# Mutating a minibinder against a Rhodococcus hydrogenase maturation protease

The target was a hydrogenase maturation protease from Rhodococcus.

Target sequence: MIATNFVVIGVGNEYRRDDGVGPAVARAVGRSRPGWRVLISDGEPTAMLDAWAGTRLAVVVDATVGTGPPGAIRRHEIGDASLACRPRHAGSHSLGPAEAWALSRTLGVDPGRVVVYTLEVAEVGYGVGLTPATAAALPAVVRAVIDECER

Starting minibinder, 81 residues: GPSLRIVFDVAPPRAEFARQLRAAAAEVRASPLSERNKRAMLRLIDRLQRMVDRAPDNAPPPPREFRGGGPPTLTIESTDR

Every structure and outcome here was predicted by computation, and none was measured at the bench.

## V10N

The first mutant, with V10N in a binder loop, was predicted to bind far worse than the starting design. V10 had rested against target L103 and made a backbone hydrogen bond to target T106, but with asparagine the binder could not be placed reliably. A polar amide is probably a poor partner for that leucine. The starting sequence remained the working design.

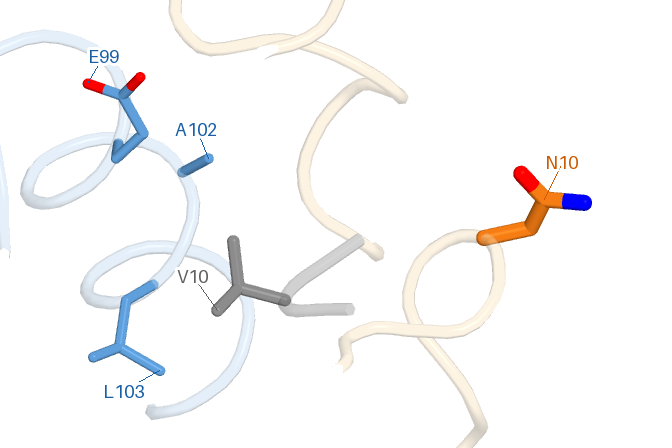
V10N laid onto the earlier pose, with the old side chain gray, the new one orange, and target E99, A102 and L103 blue. Dashes in these pictures mark polar contacts in a single prediction; the discussion ignores those that don't recur across predictions.

## P12V

The modelled interface improved with P12V, two residues along the same loop. Proline had only grazed target T106, whereas valine made a backbone hydrogen bond to it. Replacing proline frees a backbone NH and relaxes the local geometry, either of which could have allowed the bond. This mutant became the working design.

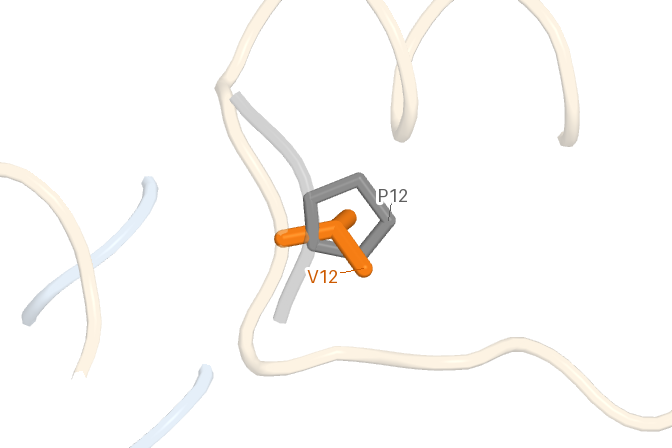
P12V, with no target residue near enough to be drawn.

## P63Y and T75Y

Together, P63Y and T75Y had a strongly negative predicted effect. Binder P63, in a loop, had brushed target D80 and L83, while T75 in the second strand had shared a backbone-to-backbone hydrogen bond with target S94. The mutant had no dependable binding mode and was dropped. Either bulky ring might have disturbed the fit, but their effects could not be separated.

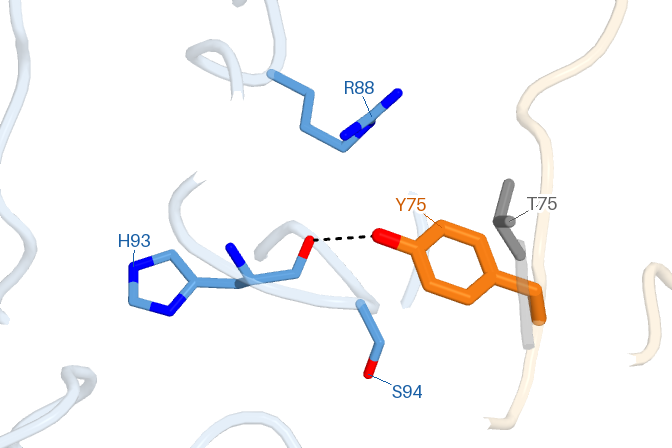
T75Y with target R88, H93 and S94.

## F17L and A59Q

The modelled interaction got weaker with F17L and A59Q, and neither was kept. In the binder's first helix, F17 had leaned on target L103, while the smaller leucine only skimmed target L103, T106 and L107. In the loop, Q59 settled against target G108, which alanine had hardly reached, but binder P56 lost its own contact there. Poorer hydrophobic packing at position 17 is a plausible cause, though the loop change may have contributed.

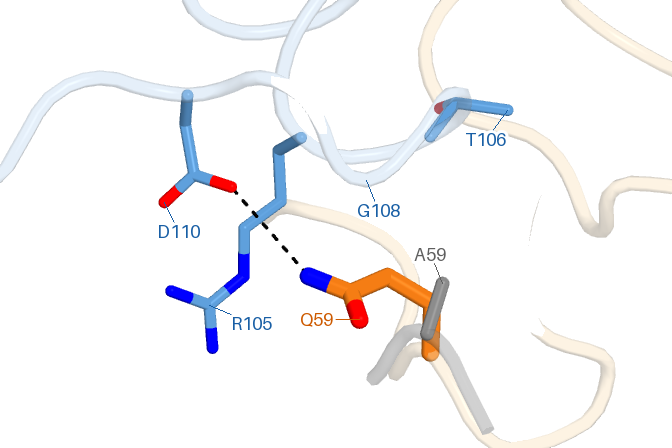
A59Q with target R105, T106, G108 and D110.

## R47L

R47L, in the binder's second helix, was predicted to be very harmful. The arginine had formed a salt bridge with target E44 and a hydrogen bond to target T46. A leucine side chain can supply neither, which probably explains why no convincing complex emerged. Arginine stayed.

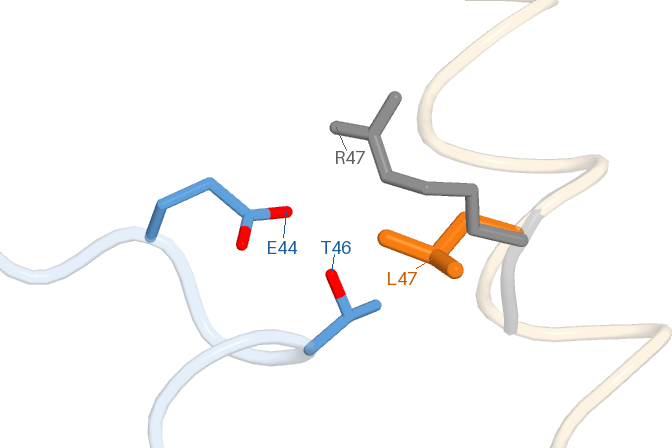
R47L superimposed on the earlier pose, beside target E44 and T46.

## L48I

Next door, L48I made the modelled interface deteriorate sharply. Binder L48 had lain against target T46, and the mutant's position on the target became uncertain. Isoleucine is just as large and hydrophobic but branches closer to the backbone, so shape seems to matter at this helical site. Leucine was retained.

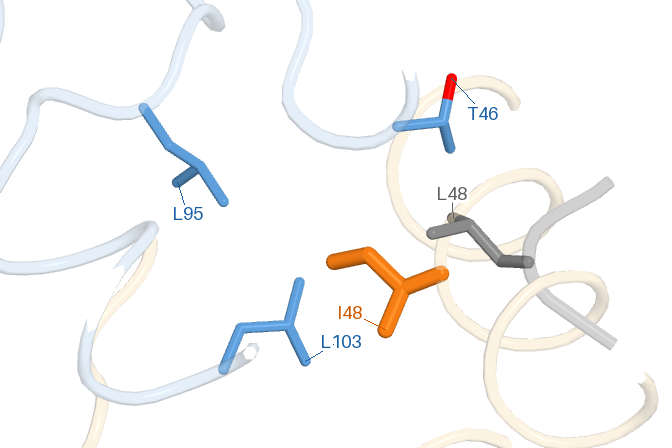
L48I with target T46, L95 and L103.

## R36E

The charge reversal R36E was predicted to be harmless, though it brought no gain. Neither arginine nor glutamate at this position in the binder's second helix made lasting contact with the target, consistent with the neutral result. The working design was left as it was.

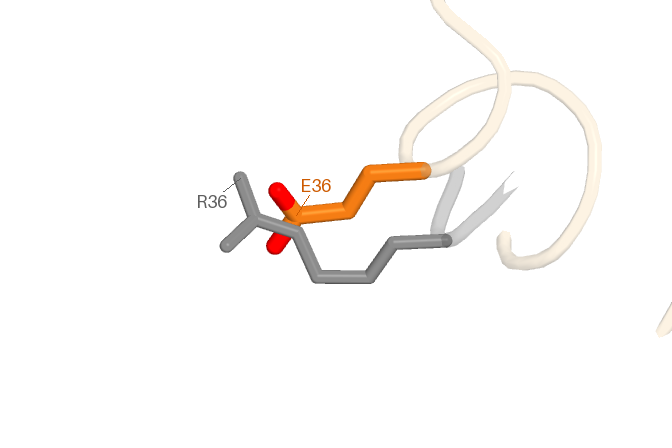
R36E, with no target residue within drawing range.

## P60K and S78E

The mutant combining P60K and S78E was predicted to bind better. In the binder loop, lysine preserved the proline's contact with target R105 and added a salt bridge to target D110, as suits a long aliphatic chain with a charged tip. Position 78, in the second strand, had no persistent target contact before or after. The salt bridge is a tempting explanation, but neither mutation was tried alone. Both entered the working design.

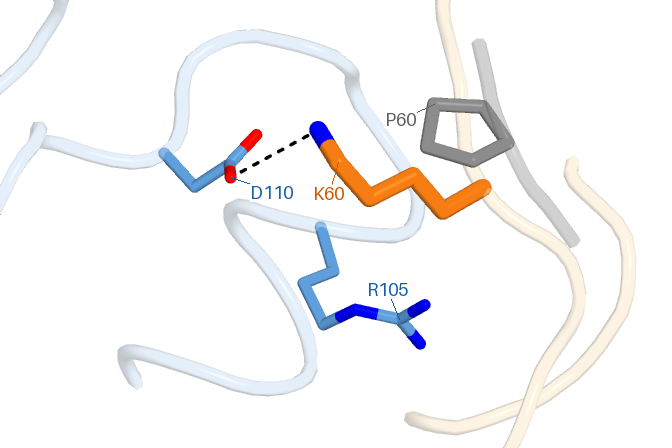
P60K with target R105 and D110.

## A55T

The predicted effect of A55T was negative. Threonine in this binder loop still touched target L107, as alanine had, but neighbouring P56 came away from target G108. The larger, branched side chain may have nudged a closely fitted loop out of place. Alanine was kept.

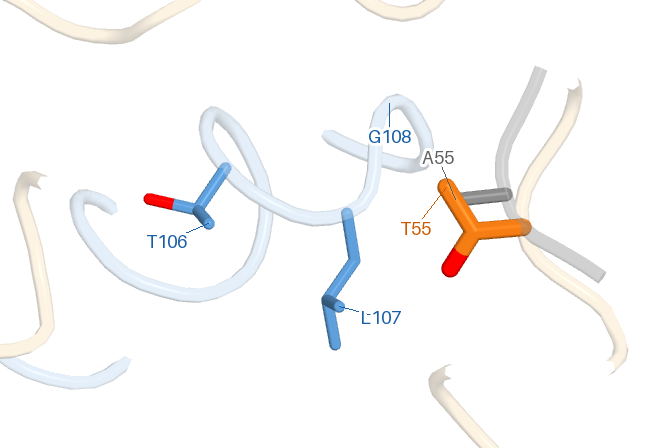
A55T with target T106, L107 and G108.

## F17E and P56D

With F17E and P56D, the modelled interaction became much weaker. Binder F17 had covered target L103 and P56 had sat against target G108, and the mutant could no longer be docked with confidence. Burying a carboxylate at either contact would be costly, and losing proline could also loosen the loop. The pair was discarded without showing which mattered more.

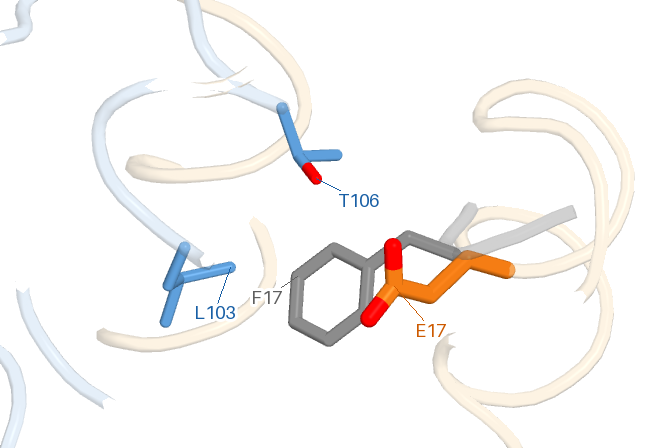
F17E laid onto the earlier pose, with target L103 and T106.

## P63Y and R67M

Pairing P63Y with R67M was predicted to be highly harmful. In the working design, P63 lay against target L83, and R67 lightly touched target L83, A84 and R86. The mutant gave no trustworthy arrangement and was set aside. Both mutants containing P63Y had now fared badly, which casts suspicion on the tyrosine, although it had a companion mutation each time.

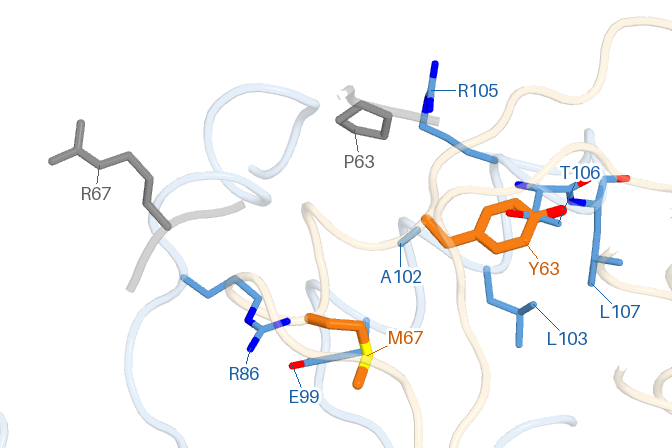
R67M and P63Y overlaid on the earlier pose, with target R86, E99, A102, L103, R105, T106 and L107.

## R14A

R14A, in the binder's first helix, was predicted to be helpful and was carried forward. Arginine had hydrogen-bonded to the backbone of target T106, which alanine scarcely touched. The gains came elsewhere in the binder: K60 made a backbone hydrogen bond to target R105, P62 met target L83, and P63 met target D80. Giving up one local bond may have let that loop seat more fully.

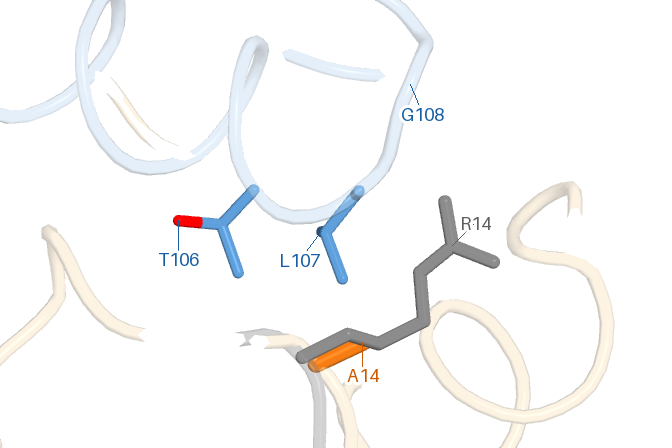
R14A with target T106, L107 and G108.

## T73R

The modelled interface deteriorated with T73R in the binder's second strand. Threonine had made glancing contact with target S94, L95 and E99, and arginine grazed only the last two. Binder F66 gained a contact with target A98, but P62 and P63 lost theirs with target L83 and D80. The cost may therefore have come from a shift of the loop. Threonine stayed.

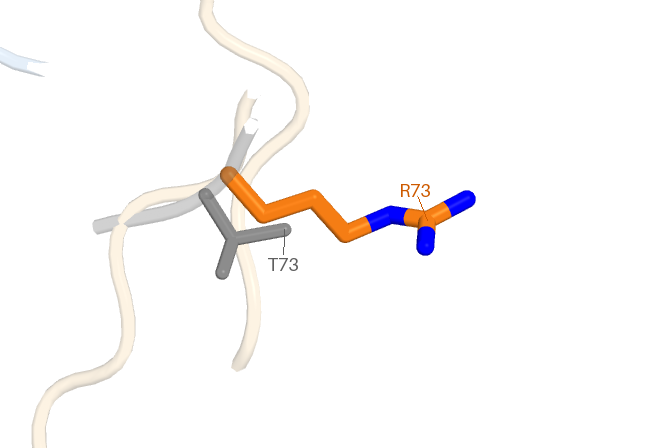
T73R, with no target residue close enough to appear.

## A14T

A14T was predicted to bind worse than the working design. Threonine restored the hydrogen bond to the backbone of target T106, while binder P62 and P63 parted from target L83 and D80. Arginine and threonine thus both made this bond, and both lacked those loop contacts. That pattern suggests that a bond or extra bulk here competes with seating of the loop. Alanine was retained.

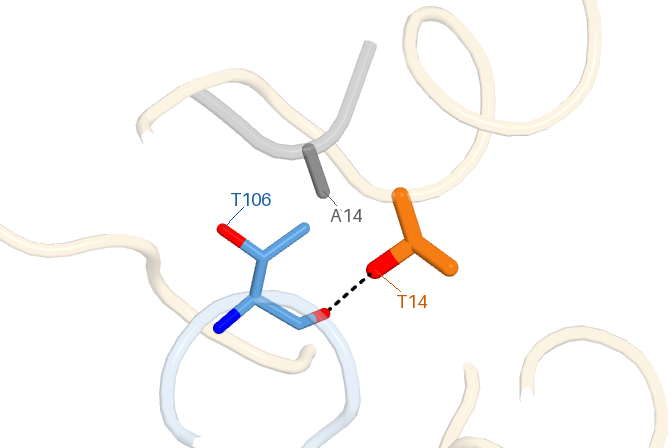
A14T beside target T106.

## R5N

In the binder's first strand, R5N had a large negative predicted effect and was not kept. Neither residue held a steady contact with the target, yet the interface rearranged. Binder L44 picked up target H93, and P62 and F66 picked up target W101, while P62 and P63 lost target L83 and D80. An indirect effect through the binder's fold is possible, but the contacts do not explain the size of the loss.

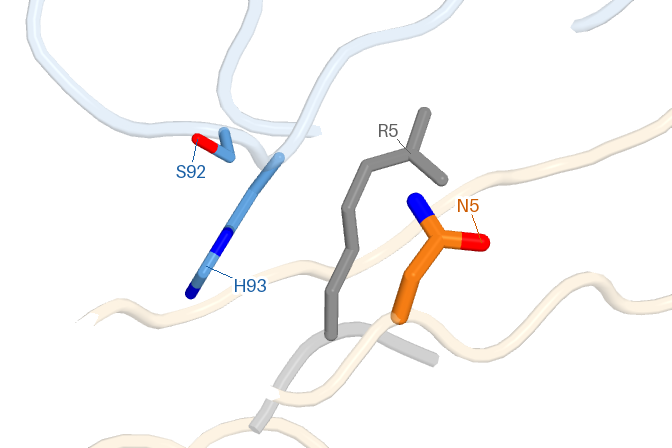
R5N with target S92 and H93.

## V52I

V52I weakened the modelled interaction. Both side chains, in the binder's second helix, nestled against target L107, so the contacts offer no clear reason. There may simply have been too little room for another carbon. Valine remained.

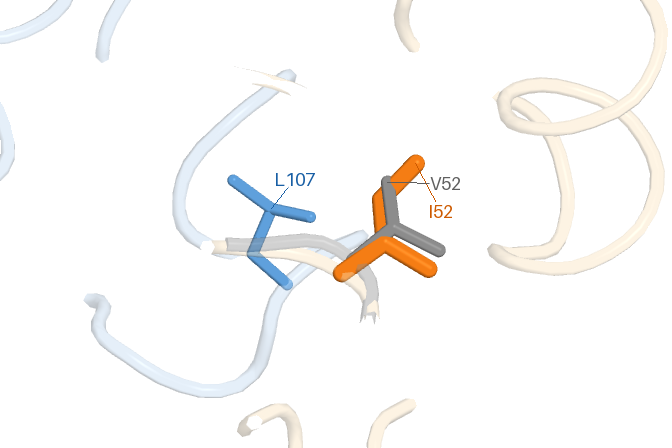
V52I beside target L107.

## E65P

The loop mutation E65P was predicted to be harmful. Binder position 65 did not engage the target consistently in either form, but nearby P62 lost its contact with target L83. Proline may have restricted the backbone to a less suitable shape. The working design kept its glutamate.

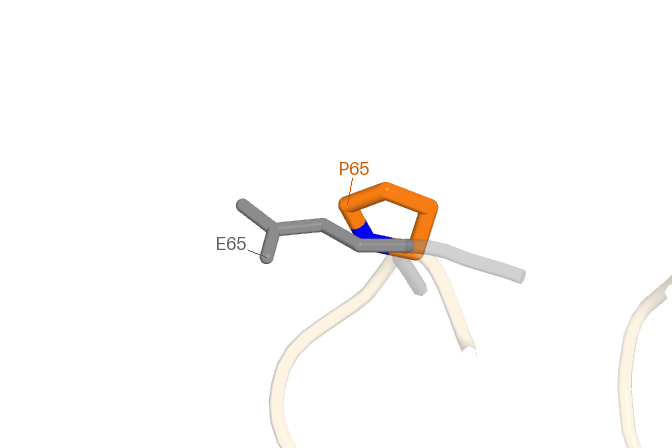
E65P, with no target residue near enough to show.

## R5W

The R5W mutant was predicted to bind far worse and was rejected. Like arginine, tryptophan made no stable target contact. Binder V10, P62 and F66 gained contacts with target A102, W101 and A98, respectively, while P62 and P63 again lost target L83 and D80. Since a small amide and a large aromatic both did badly, arginine may have a structural role within the binder.

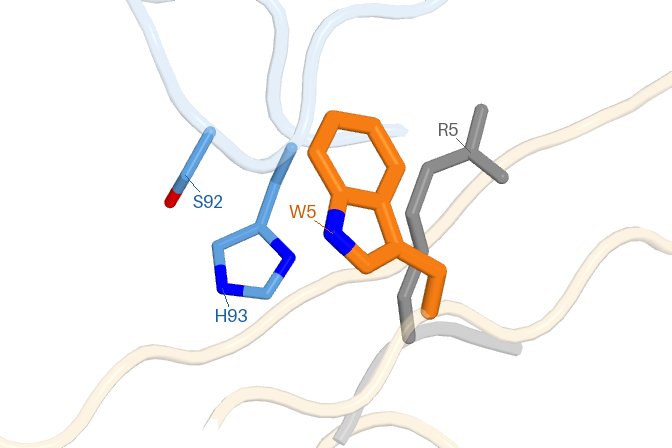
R5W with target S92 and H93.

## P72W and L74I

The modelled interface deteriorated severely with P72W and L74I. Binder P72 had fitted against target E99 and A102, and L74 in the second strand against target P45 and L95. No well-defined complex was found for the mutant, and neither mutation was adopted. The bulk of tryptophan, the altered branching of isoleucine, or both could have spoiled the fit.

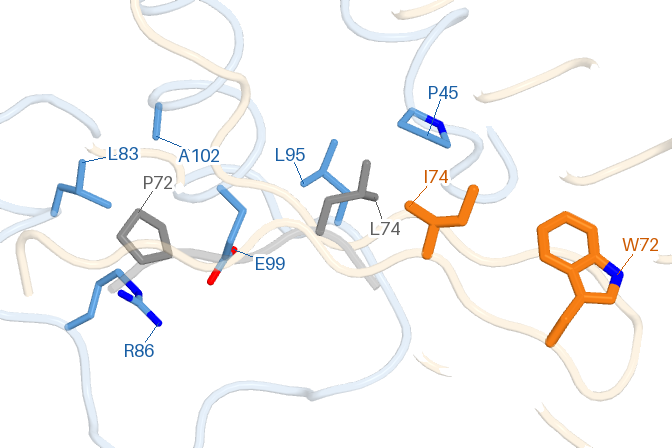
P72W and L74I laid onto the earlier pose, with target P45, L83, R86, L95, E99 and A102.

## The final design: P12V, R14A, P60K and S78E

The best design carried P12V, R14A, P60K and S78E. It was predicted to bind far better than the starting design, and its interface was modelled with confidence.

Final sequence: GPSLRIVFDVAVPAAEFARQLRAAAAEVRASPLSERNKRAMLRLIDRLQRMVDRAPDNAKPPPREFRGGGPPTLTIEETDR

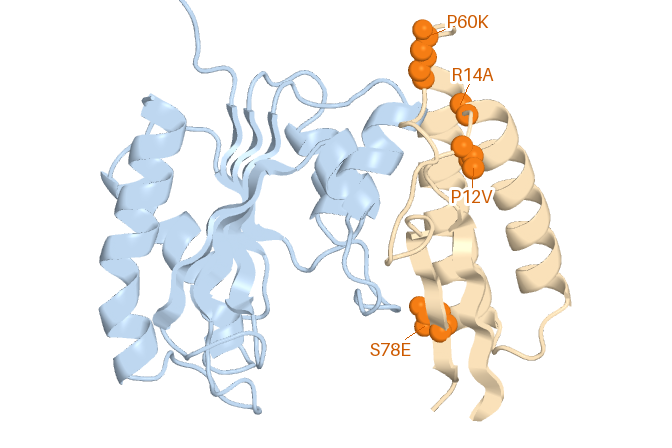
The whole final complex, with the target pale blue, the binder pale orange and the side chains that differ from the start as orange spheres.

## What this target wants from a binder

The predictions favor closely fitted nonpolar side chains over target L103 and L107: binder V10 and F17 on the former, and M51, V52 and A55 on the latter. Around target P45, T46 and L95, they favor leucines at binder positions 44, 48 and 74, with R47 supplying a positive charge for target E44. L44 and M51 were never varied, so their role rests on contacts alone.

At target T106, the preferred arrangement uses backbone hydrogen bonds from binder V10 and V12, with a small alanine at position 14. Along the binder's long loop, it places prolines 56, 62, 63 and 72 against the target, with backbone hydrogen bonds from K60 to target R105 and from R67 to target A84. Several poorer mutants lost the contacts of P62 and P63 with target L83 and D80. K60 and E78 were favored as a pair, although the salt bridge to target D110 was not among the final contacts.

The predictions argue against polar or charged residues on the hydrophobic contacts, added bulk at binder positions 52 and 55, and even a change of branching at 48. They also favor keeping binder R5, E65 and T73, where substitutions weakened predicted binding despite little or no direct contact with the target.